Side-chain replacements in a minibinder for a WbuC family protein

The target is a cupin fold metalloprotein of the WbuC family.

Target sequence: MIKITDKLMNTLSSKAKTSVRKRCNYNFHNSNSDCIQRFLNVAEPDTYVRSHKHENPDKIEIFLILKGRVLVIEFDDDGKITDHIILDSEKGNNGVEISPKTWHSFIVLKEGSVLYEIKEGPYIMETDKIFAEWAPEEGTKEAQKFNEKILSNLKIHLS

Starting binder sequence: MTYSPRERRQFELGQRNLRELIAEVAGDGERAAAVEALLARIEARYAAGTFSGKDAFAAQDILFRYLPVDQRDDMLEFNELVGDQT

Predicted starting complex, target first:
Amino acid sequence: MIKITDKLMNTLSSKAKTSVRKRCNYNFHNSNSDCIQRFLNVAEPDTYVRSHKHENPDKIEIFLILKGRVLVIEFDDDGKITDHIILDSEKGNNGVEISPKTWHSFIVLKEGSVLYEIKEGPYIMETDKIFAEWAPEEGTKEAQKFNEKILSNLKIHLS
Amino acid sequence: MTYSPRERRQFELGQRNLRELIAEVAGDGERAAAVEALLARIEARYAAGTFSGKDAFAAQDILFRYLPVDQRDDMLEFNELVGDQT
């Protein structure tokens, strides 16, 4: 039995706050070759997840909110928002499933947010993600402005 | 031989994590031998100038296989350098 507890999540949130990326994964699978990749994605509001899709190999991806608030966004090929949801552990918006070949990202809205992610395996770093050309690179000033623009367009506030 | 700062750190963390894993699995001779063999191979490849991200990925995979899930917070920095799901 693998237990997901507040103690584990709080420890991981503390590590995410000191991470350069402002997020960290905690993996539960027993190999990168496992057919079901399972992990916590523990993230802070300052994190930037570059918009991407899973194609060749095609992968279904599931996000379940365990703690906090996370905006999940889907885009068309031109980077226009086509759908969104605020996952909130206290308001009954508990999760989403993302179809293969779908441009998506998320923006963390509350400190100490925790997603449980399930994704098809195997995990191969070189082919796992296709990054969107219209989305800025991680670690740039443009990355944070990109997220701010999304929040402004959707009229969503942090906290 | 010339390694990038990222490659050097991948090797350093991979070596440290594998050494710690050997201690963790010391009571299981087959697992200990497997981890020791991988560590020896990675160290030889680093010394020869042929270490790459593929070696770091192999280290990550054996850590997932044998390191108990409740001890995987020790892998967080290593996973960030090797690549993770996010």

All structures and outcomes here are computed predictions rather than measurements, and real binding may differ.

1. We begin by changing binder phenylalanine 64 to tyrosine and glutamate 80 to arginine, and the modelled interface deteriorates sharply against the starting design, our reference. In that design, Phe64 on helix 3 lies against target Asn27, His29, Asn30 and Asn32, while Glu80 on helix 4 hydrogen bonds to target Ser19. The variant cannot be placed reliably on the target. The added hydroxyl, the reversed charge or both could be responsible.

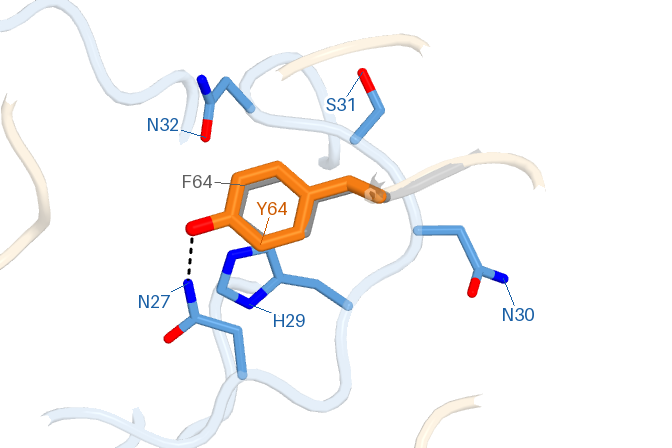
Phenylalanine 64 to tyrosine, with the old side chain gray, the new one orange, and target residues including Asn27, His29 and Asn32 blue. The close-ups each come from a single predicted structure, whose polar contacts are dashed; the text goes by what most predictions agree on, which may be fewer bonds.

2. Changing arginine 72 to alanine and aspartate 73 to glutamate, both on binder helix 4, has a strongly negative predicted effect. Arg72 rests on target Tyr26 and hydrogen bonds to the target backbone at Asn27 and His29, whereas Asp73 only grazes the surface. No dependable arrangement emerges. Alanine cannot make those side-chain bonds, which makes it the likelier culprit.

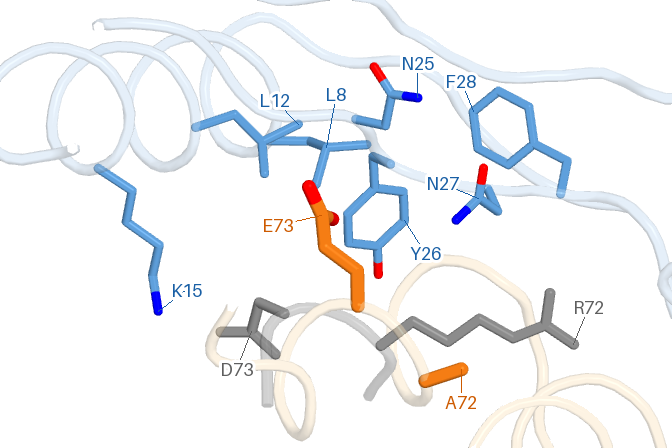
Arginine 72 to alanine and aspartate 73 to glutamate, overlaid on the reference pose near target Lys15, Tyr26 and Asn27.

3. The next variant takes binder phenylalanine 57 to tryptophan and arginine 72 to glutamate, and is expected to hurt badly. Phe57, on helix 3, sits against target Asn32 and Tyr123. Tryptophan needs more room there, and glutamate cannot donate the hydrogen bonds that arginine does. Either might explain why the binder's position becomes uncertain.

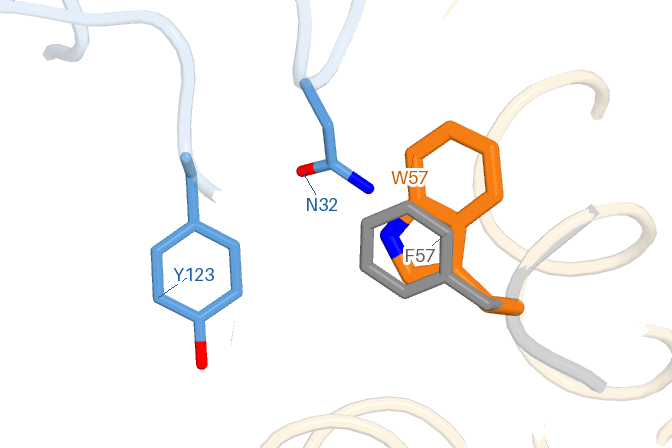
Phenylalanine 57 to tryptophan, overlaid on the reference pose beside target Asn32 and Tyr123.

4. With binder arginine 72 to asparagine and glycine 83 to asparagine, the modelled interface deteriorates greatly. Gly83, in the binder's tail, only brushes target Tyr123 and Met125. Asparagine can donate hydrogen bonds, but at position 72 it may be too short to reach the target backbone. This variant also lacks a trustworthy placement, and the two replacements cannot be judged separately.

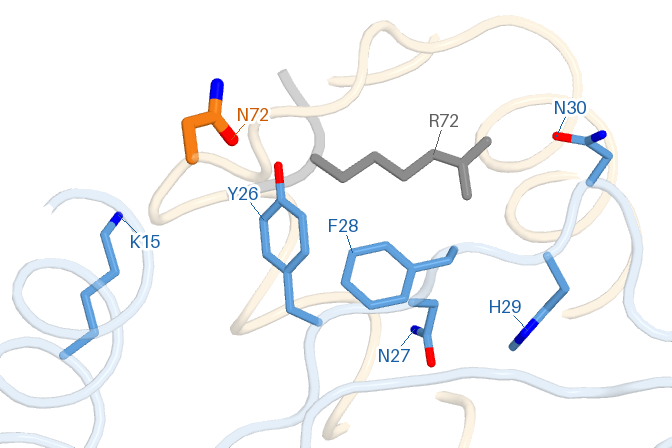
Arginine 72 to asparagine, overlaid on the reference pose near target Tyr26, Asn27 and His29.

5. A single replacement on binder helix 3, lysine 54 to arginine, has a negative predicted effect. Lys54 has no lasting contact with the target, and arginine keeps its charge, yet the predicted complex becomes unreliable. The contacts do not explain this result.

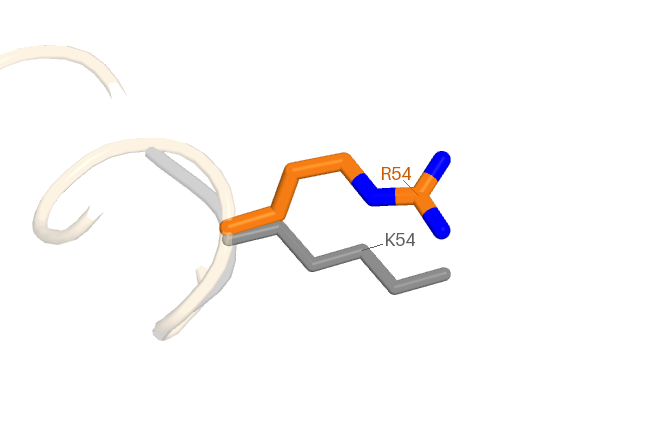
Lysine 54 to arginine, overlaid on the reference pose, with no target residue near enough to draw.

6. Now we change binder aspartate 73 to leucine, and the modelled interface improves. The aspartate on helix 4 hardly reaches target Lys15 and Tyr26, whereas leucine settles against target Thr11, Leu12 and Tyr26. This largely nonpolar patch probably suits a hydrocarbon side chain better than a carboxylate, which is costly to remove from water. The variant becomes the reference.

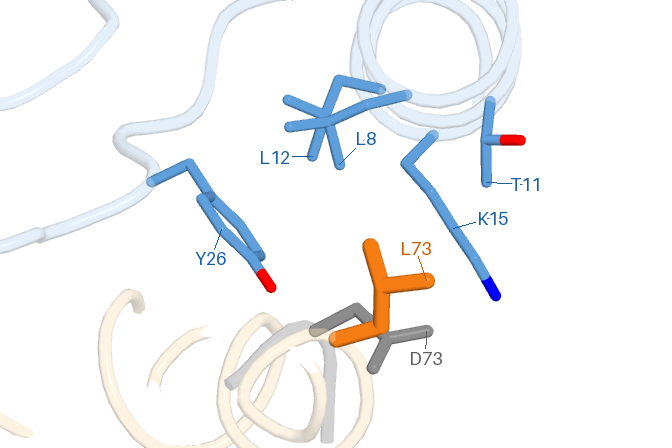
Aspartate 73 to leucine among target Leu8, Thr11, Leu12, Lys15 and Tyr26.

7. Taking binder glutamine 60 to asparagine and glutamine 85 to alanine is expected to hurt severely. Gln60, on helix 3, hydrogen bonds to target Asn32. Gln85, in the tail, hydrogen bonds to target Gln37 and lies against target Phe39 and Tyr123. Both replacements shorten a side chain and plausibly put these partners out of reach, though the variant's placement is too uncertain to tell.

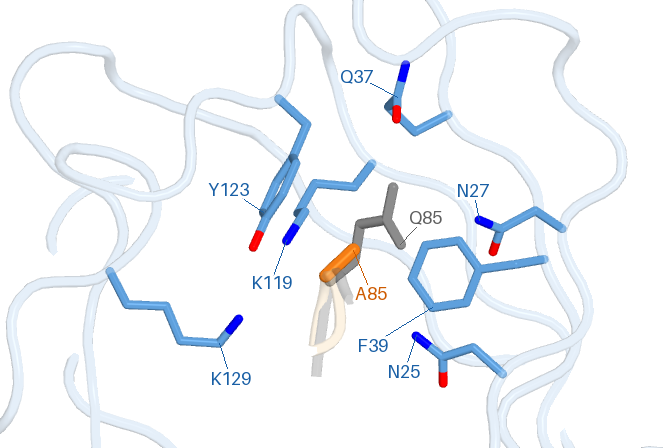
Glutamine 85 to alanine, with target residues including Gln37, Phe39 and Tyr123.

8. For binder glutamate 80 to aspartate together with glycine 83 to threonine, the predicted effect is strongly positive. Position 80 trades its hydrogen bond to target Ser19 for contact with target Arg21, a suitable neighbour for an acid. Thr83 leans on target Tyr123, which glycine only skims. Binder Leu76 also gains contact with target Cys24 and Tyr26, although some contacts elsewhere are lost. The end of helix 4 and the tail may simply fit more snugly, but neither replacement can be credited alone. Both join Leu73 in the new reference.

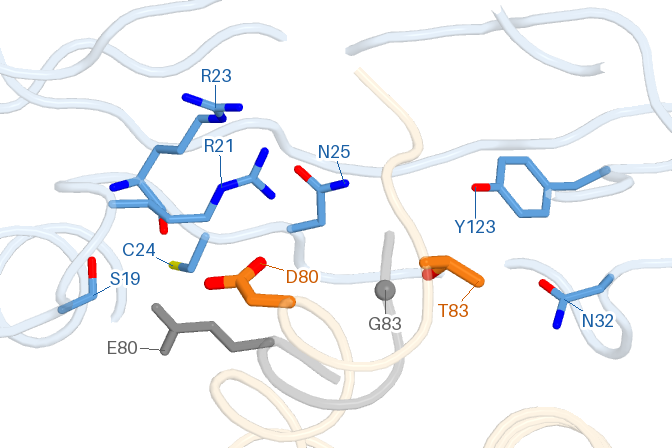
Glutamate 80 to aspartate and glycine 83 to threonine, near target Ser19, Arg21 and Tyr123.

9. When we change binder glutamine 85 to arginine, the modelled interface deteriorates markedly. Glutamine engages target Gln37, Phe39 and Tyr123 and makes backbone hydrogen bonds to target Lys119 and Lys129. Arginine keeps only a glancing contact with that last lysine. The site seems to accommodate a neutral amide far better than a longer, positive side chain.

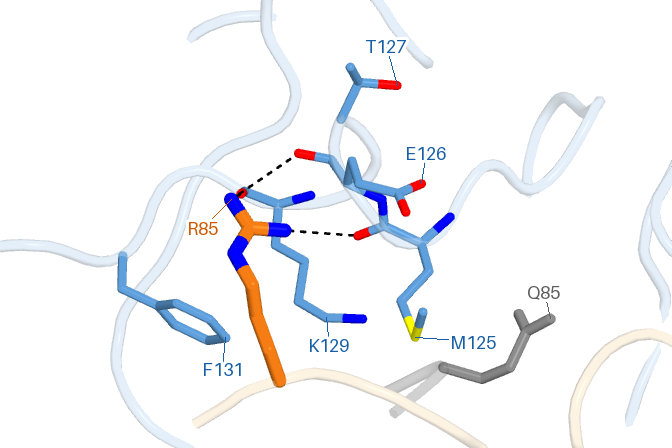
Glutamine 85 to arginine, with the old binder overlaid on the new pose near target Met125, Lys129 and Phe131.

10. Binder lysine 54 to arginine, now made in the current reference, leaves the modelled interface about as good as before. Where lysine has no stable partner, arginine forms a salt bridge with target Glu126. Meanwhile binder Gln85 loses its backbone bonds to target Lys119 and Lys129. The gain and losses may cancel, or the ion pair may be worth little. The reference keeps lysine.

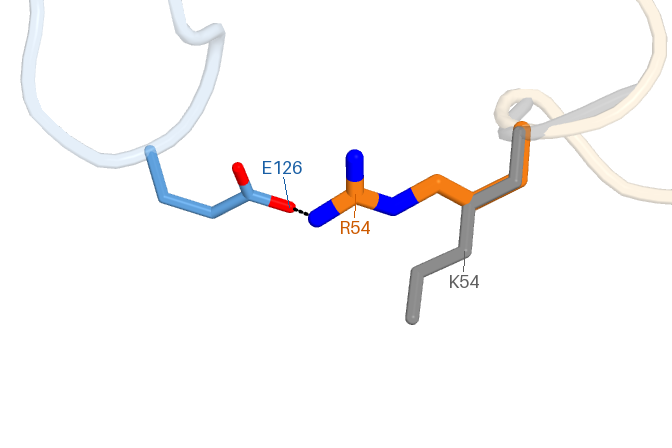
Lysine 54 to arginine beside target Glu126.

11. Combining binder phenylalanine 64 to aspartate with glutamine 85 to arginine has a large negative predicted effect. The ring's broad contact with target Asn27 and His29 through Asn32 shrinks to a hydrogen bond with Asn27. Arg85 leaves the glutamine's site and forms a salt bridge with target Glu138. These new polar links apparently fail to compensate. Since Arg85 is already expected to hurt alone, the cost of Asp64 stays unclear.

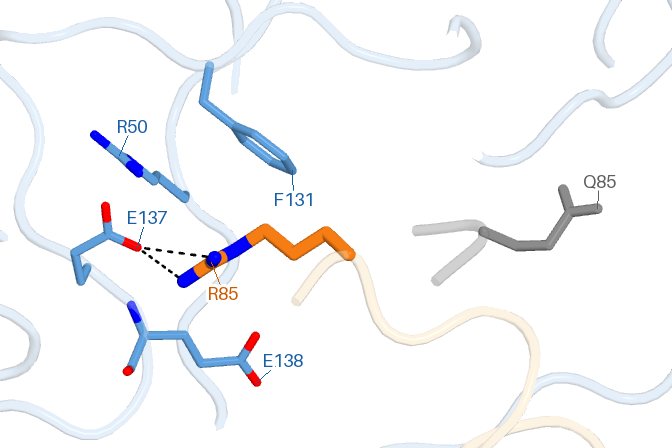
Glutamine 85 to arginine, with the old binder overlaid on the new pose near target Arg50, Phe131, Glu137 and Glu138.

12. On binder helix 4, aspartate 80 to arginine and valine 82 to arginine are together expected to hurt greatly. Asp80 lies against target Arg21, while Val82 scarcely meets target Met125. The variant has no convincing position on the target. Repulsion between Arg80 and target Arg21 would fit both this result and variant 1, but each includes another replacement.

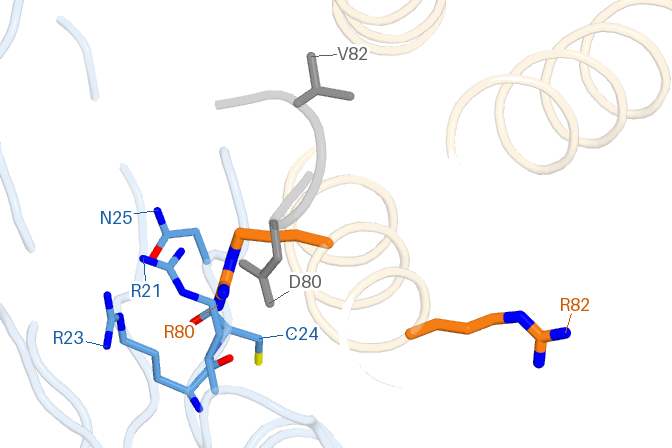
Aspartate 80 to arginine and valine 82 to arginine, overlaid on the reference pose near target Arg21 and Arg23.

13. We next take binder valine 69 to methionine and aspartate 84 to histidine, and the modelled interface deteriorates steeply. In the loop before helix 4, methionine keeps valine's contacts with target Ile2, Tyr26 and Phe28. In the tail, histidine still touches target Arg21, but loses aspartate's salt bridge to it and the backbone bonds to target Tyr123 and Lys129. That points toward the missing acid, without clearing the methionine.

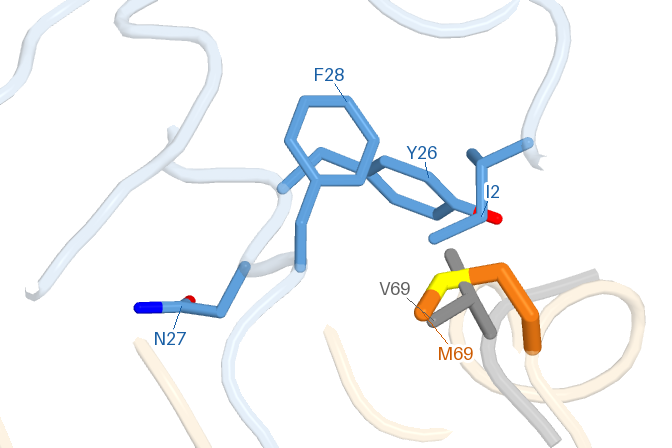
Valine 69 to methionine among target Ile2, Tyr26, Asn27 and Phe28.

14. The predicted effect of binder phenylalanine 57 to leucine is strongly negative. Leucine retains contact with target Tyr123 but exchanges target Asn32 for Met125. Along helix 3, binder Asp61 shifts a hydrogen bond from target Ser31 to Asn32, and binder Phe64 loses touch with target His29 and Ser31. The flat ring may help seat this helix in a way that a branched side chain cannot.

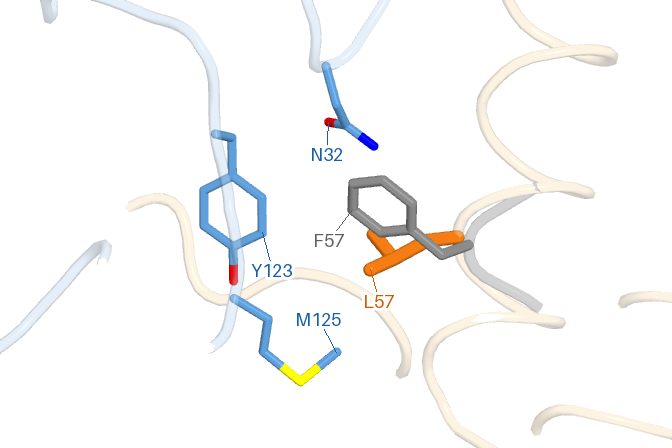
Phenylalanine 57 to leucine beside target Asn32, Tyr123 and Met125.

15. Binder phenylalanine 57 to tryptophan, this time alone, is expected to hurt substantially. Phenylalanine's fit against target Asn32 and Tyr123 gives way to a complex too uncertain to read. Being aromatic is evidently not enough. Taken with the leucine result, this suggests that the site is selective for both size and shape.

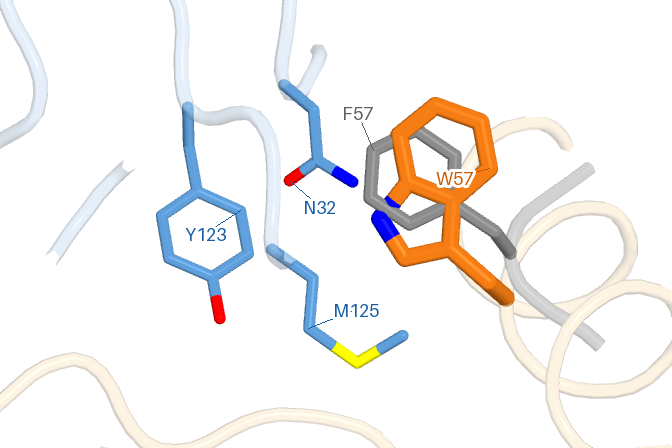
Phenylalanine 57 to tryptophan beside target Asn32, Tyr123 and Met125.

16. Changing leucine 76 to phenylalanine on binder helix 4 makes the modelled interface deteriorate sharply. The ring touches the same target residues as leucine: Leu12, Lys15, Cys24 and Tyr26. However, binder Leu73 loses target Thr11, binder Phe64 loses target Asn32, and binder Asn79 loses its hydrogen bond to target Asn27. The extra bulk may push these residues away from their partners.

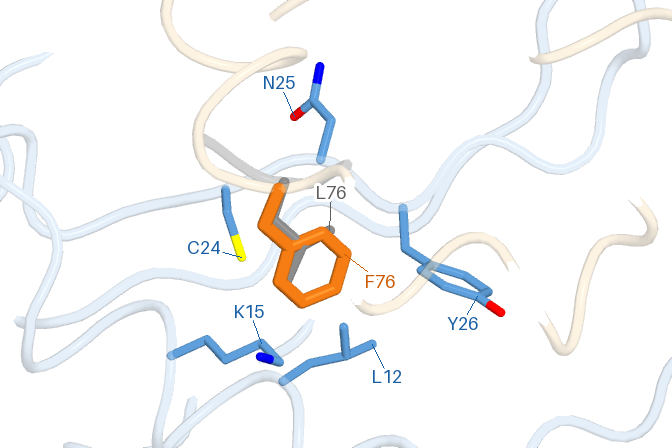
Leucine 76 to phenylalanine, with target residues including Leu12, Lys15, Cys24 and Tyr26.

17. Taking binder phenylalanine 11 to tyrosine and asparagine 79 to aspartate is expected to help. Position 11, on helix 1, has no persistent target contact with either ring, and position 79, on helix 4, keeps its hydrogen bond to target Asn27. The differences appear in the tail. Binder Asp84 gains a salt bridge with target Lys129, and binder Gln85 makes new hydrogen bonds to target Asn25 and Lys119, while some other tail bonds disappear. The contacts do not reveal which replacement drives this, and both are carried forward.

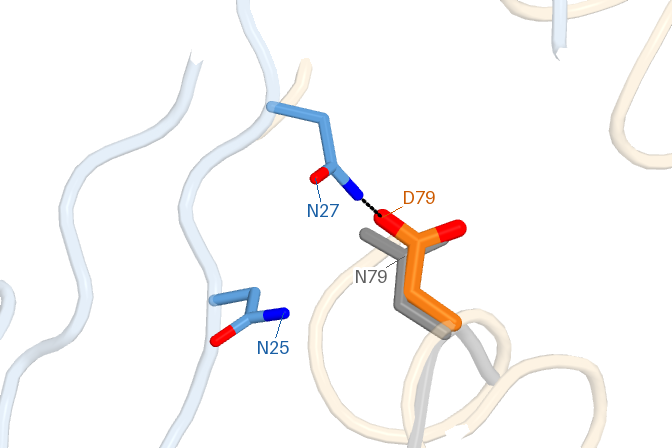
Asparagine 79 to aspartate beside target Asn25 and Asn27.

Variant 17 is the best design overall, with a confidently modelled interface that is greatly improved over the start. It carries phenylalanine 11 to tyrosine, aspartate 73 to leucine, asparagine 79 to aspartate, glutamate 80 to aspartate and glycine 83 to threonine.

Final binder sequence: MTYSPRERRQYELGQRNLRELIAEVAGDGERAAAVEALLARIEARYAAGTFSGKDAFAAQDILFRYLPVDQRLDMLEFDDLVTDQT

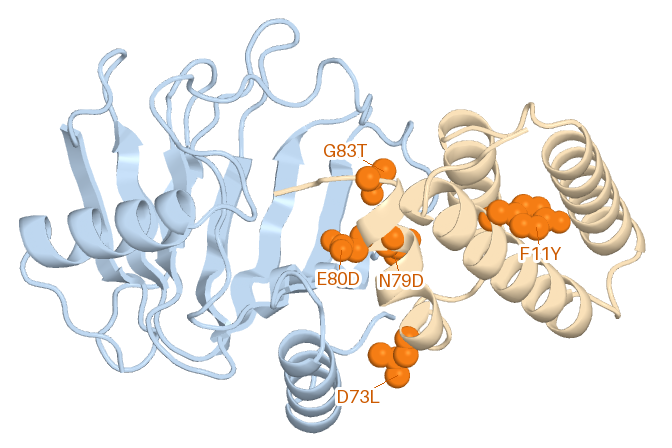
The whole final complex, with the target pale blue, the binder pale orange, and side chains that differ from the start as orange spheres.

So what does this target want from a binder? On helix 3, the predictions favor phenylalanine at 57, against target Asn32 and Tyr123. They also support keeping binder Phe64, Gln60 and Asp61 along the target stretch from Asn27 to Asn32, although none of these is tested alone. Further on, they favor medium-sized aliphatic side chains, binder Val69, Leu73 and Leu76, around target Tyr26. Binder Arg72 supplies a long hydrogen bond donor to the target backbone, and every variant lacking it fares poorly, though always alongside another replacement.

Toward the tail, the favored binder is acidic, with Asp79 at target Asn27, Asp80 at target Arg21, and Asp84 between target Arg21 and Lys129. It also sets Thr83 against target Tyr123 and the neutral amide of Gln85 by target Gln37 and Phe39.

The predictions argue against leucine or tryptophan at binder position 57, phenylalanine at 76 and arginine at 85, and less certainly against arginine at 80 or losing the acid at 84. A new salt bridge is not enough by itself: the favored designs add close contacts while keeping both helices and the tail seated.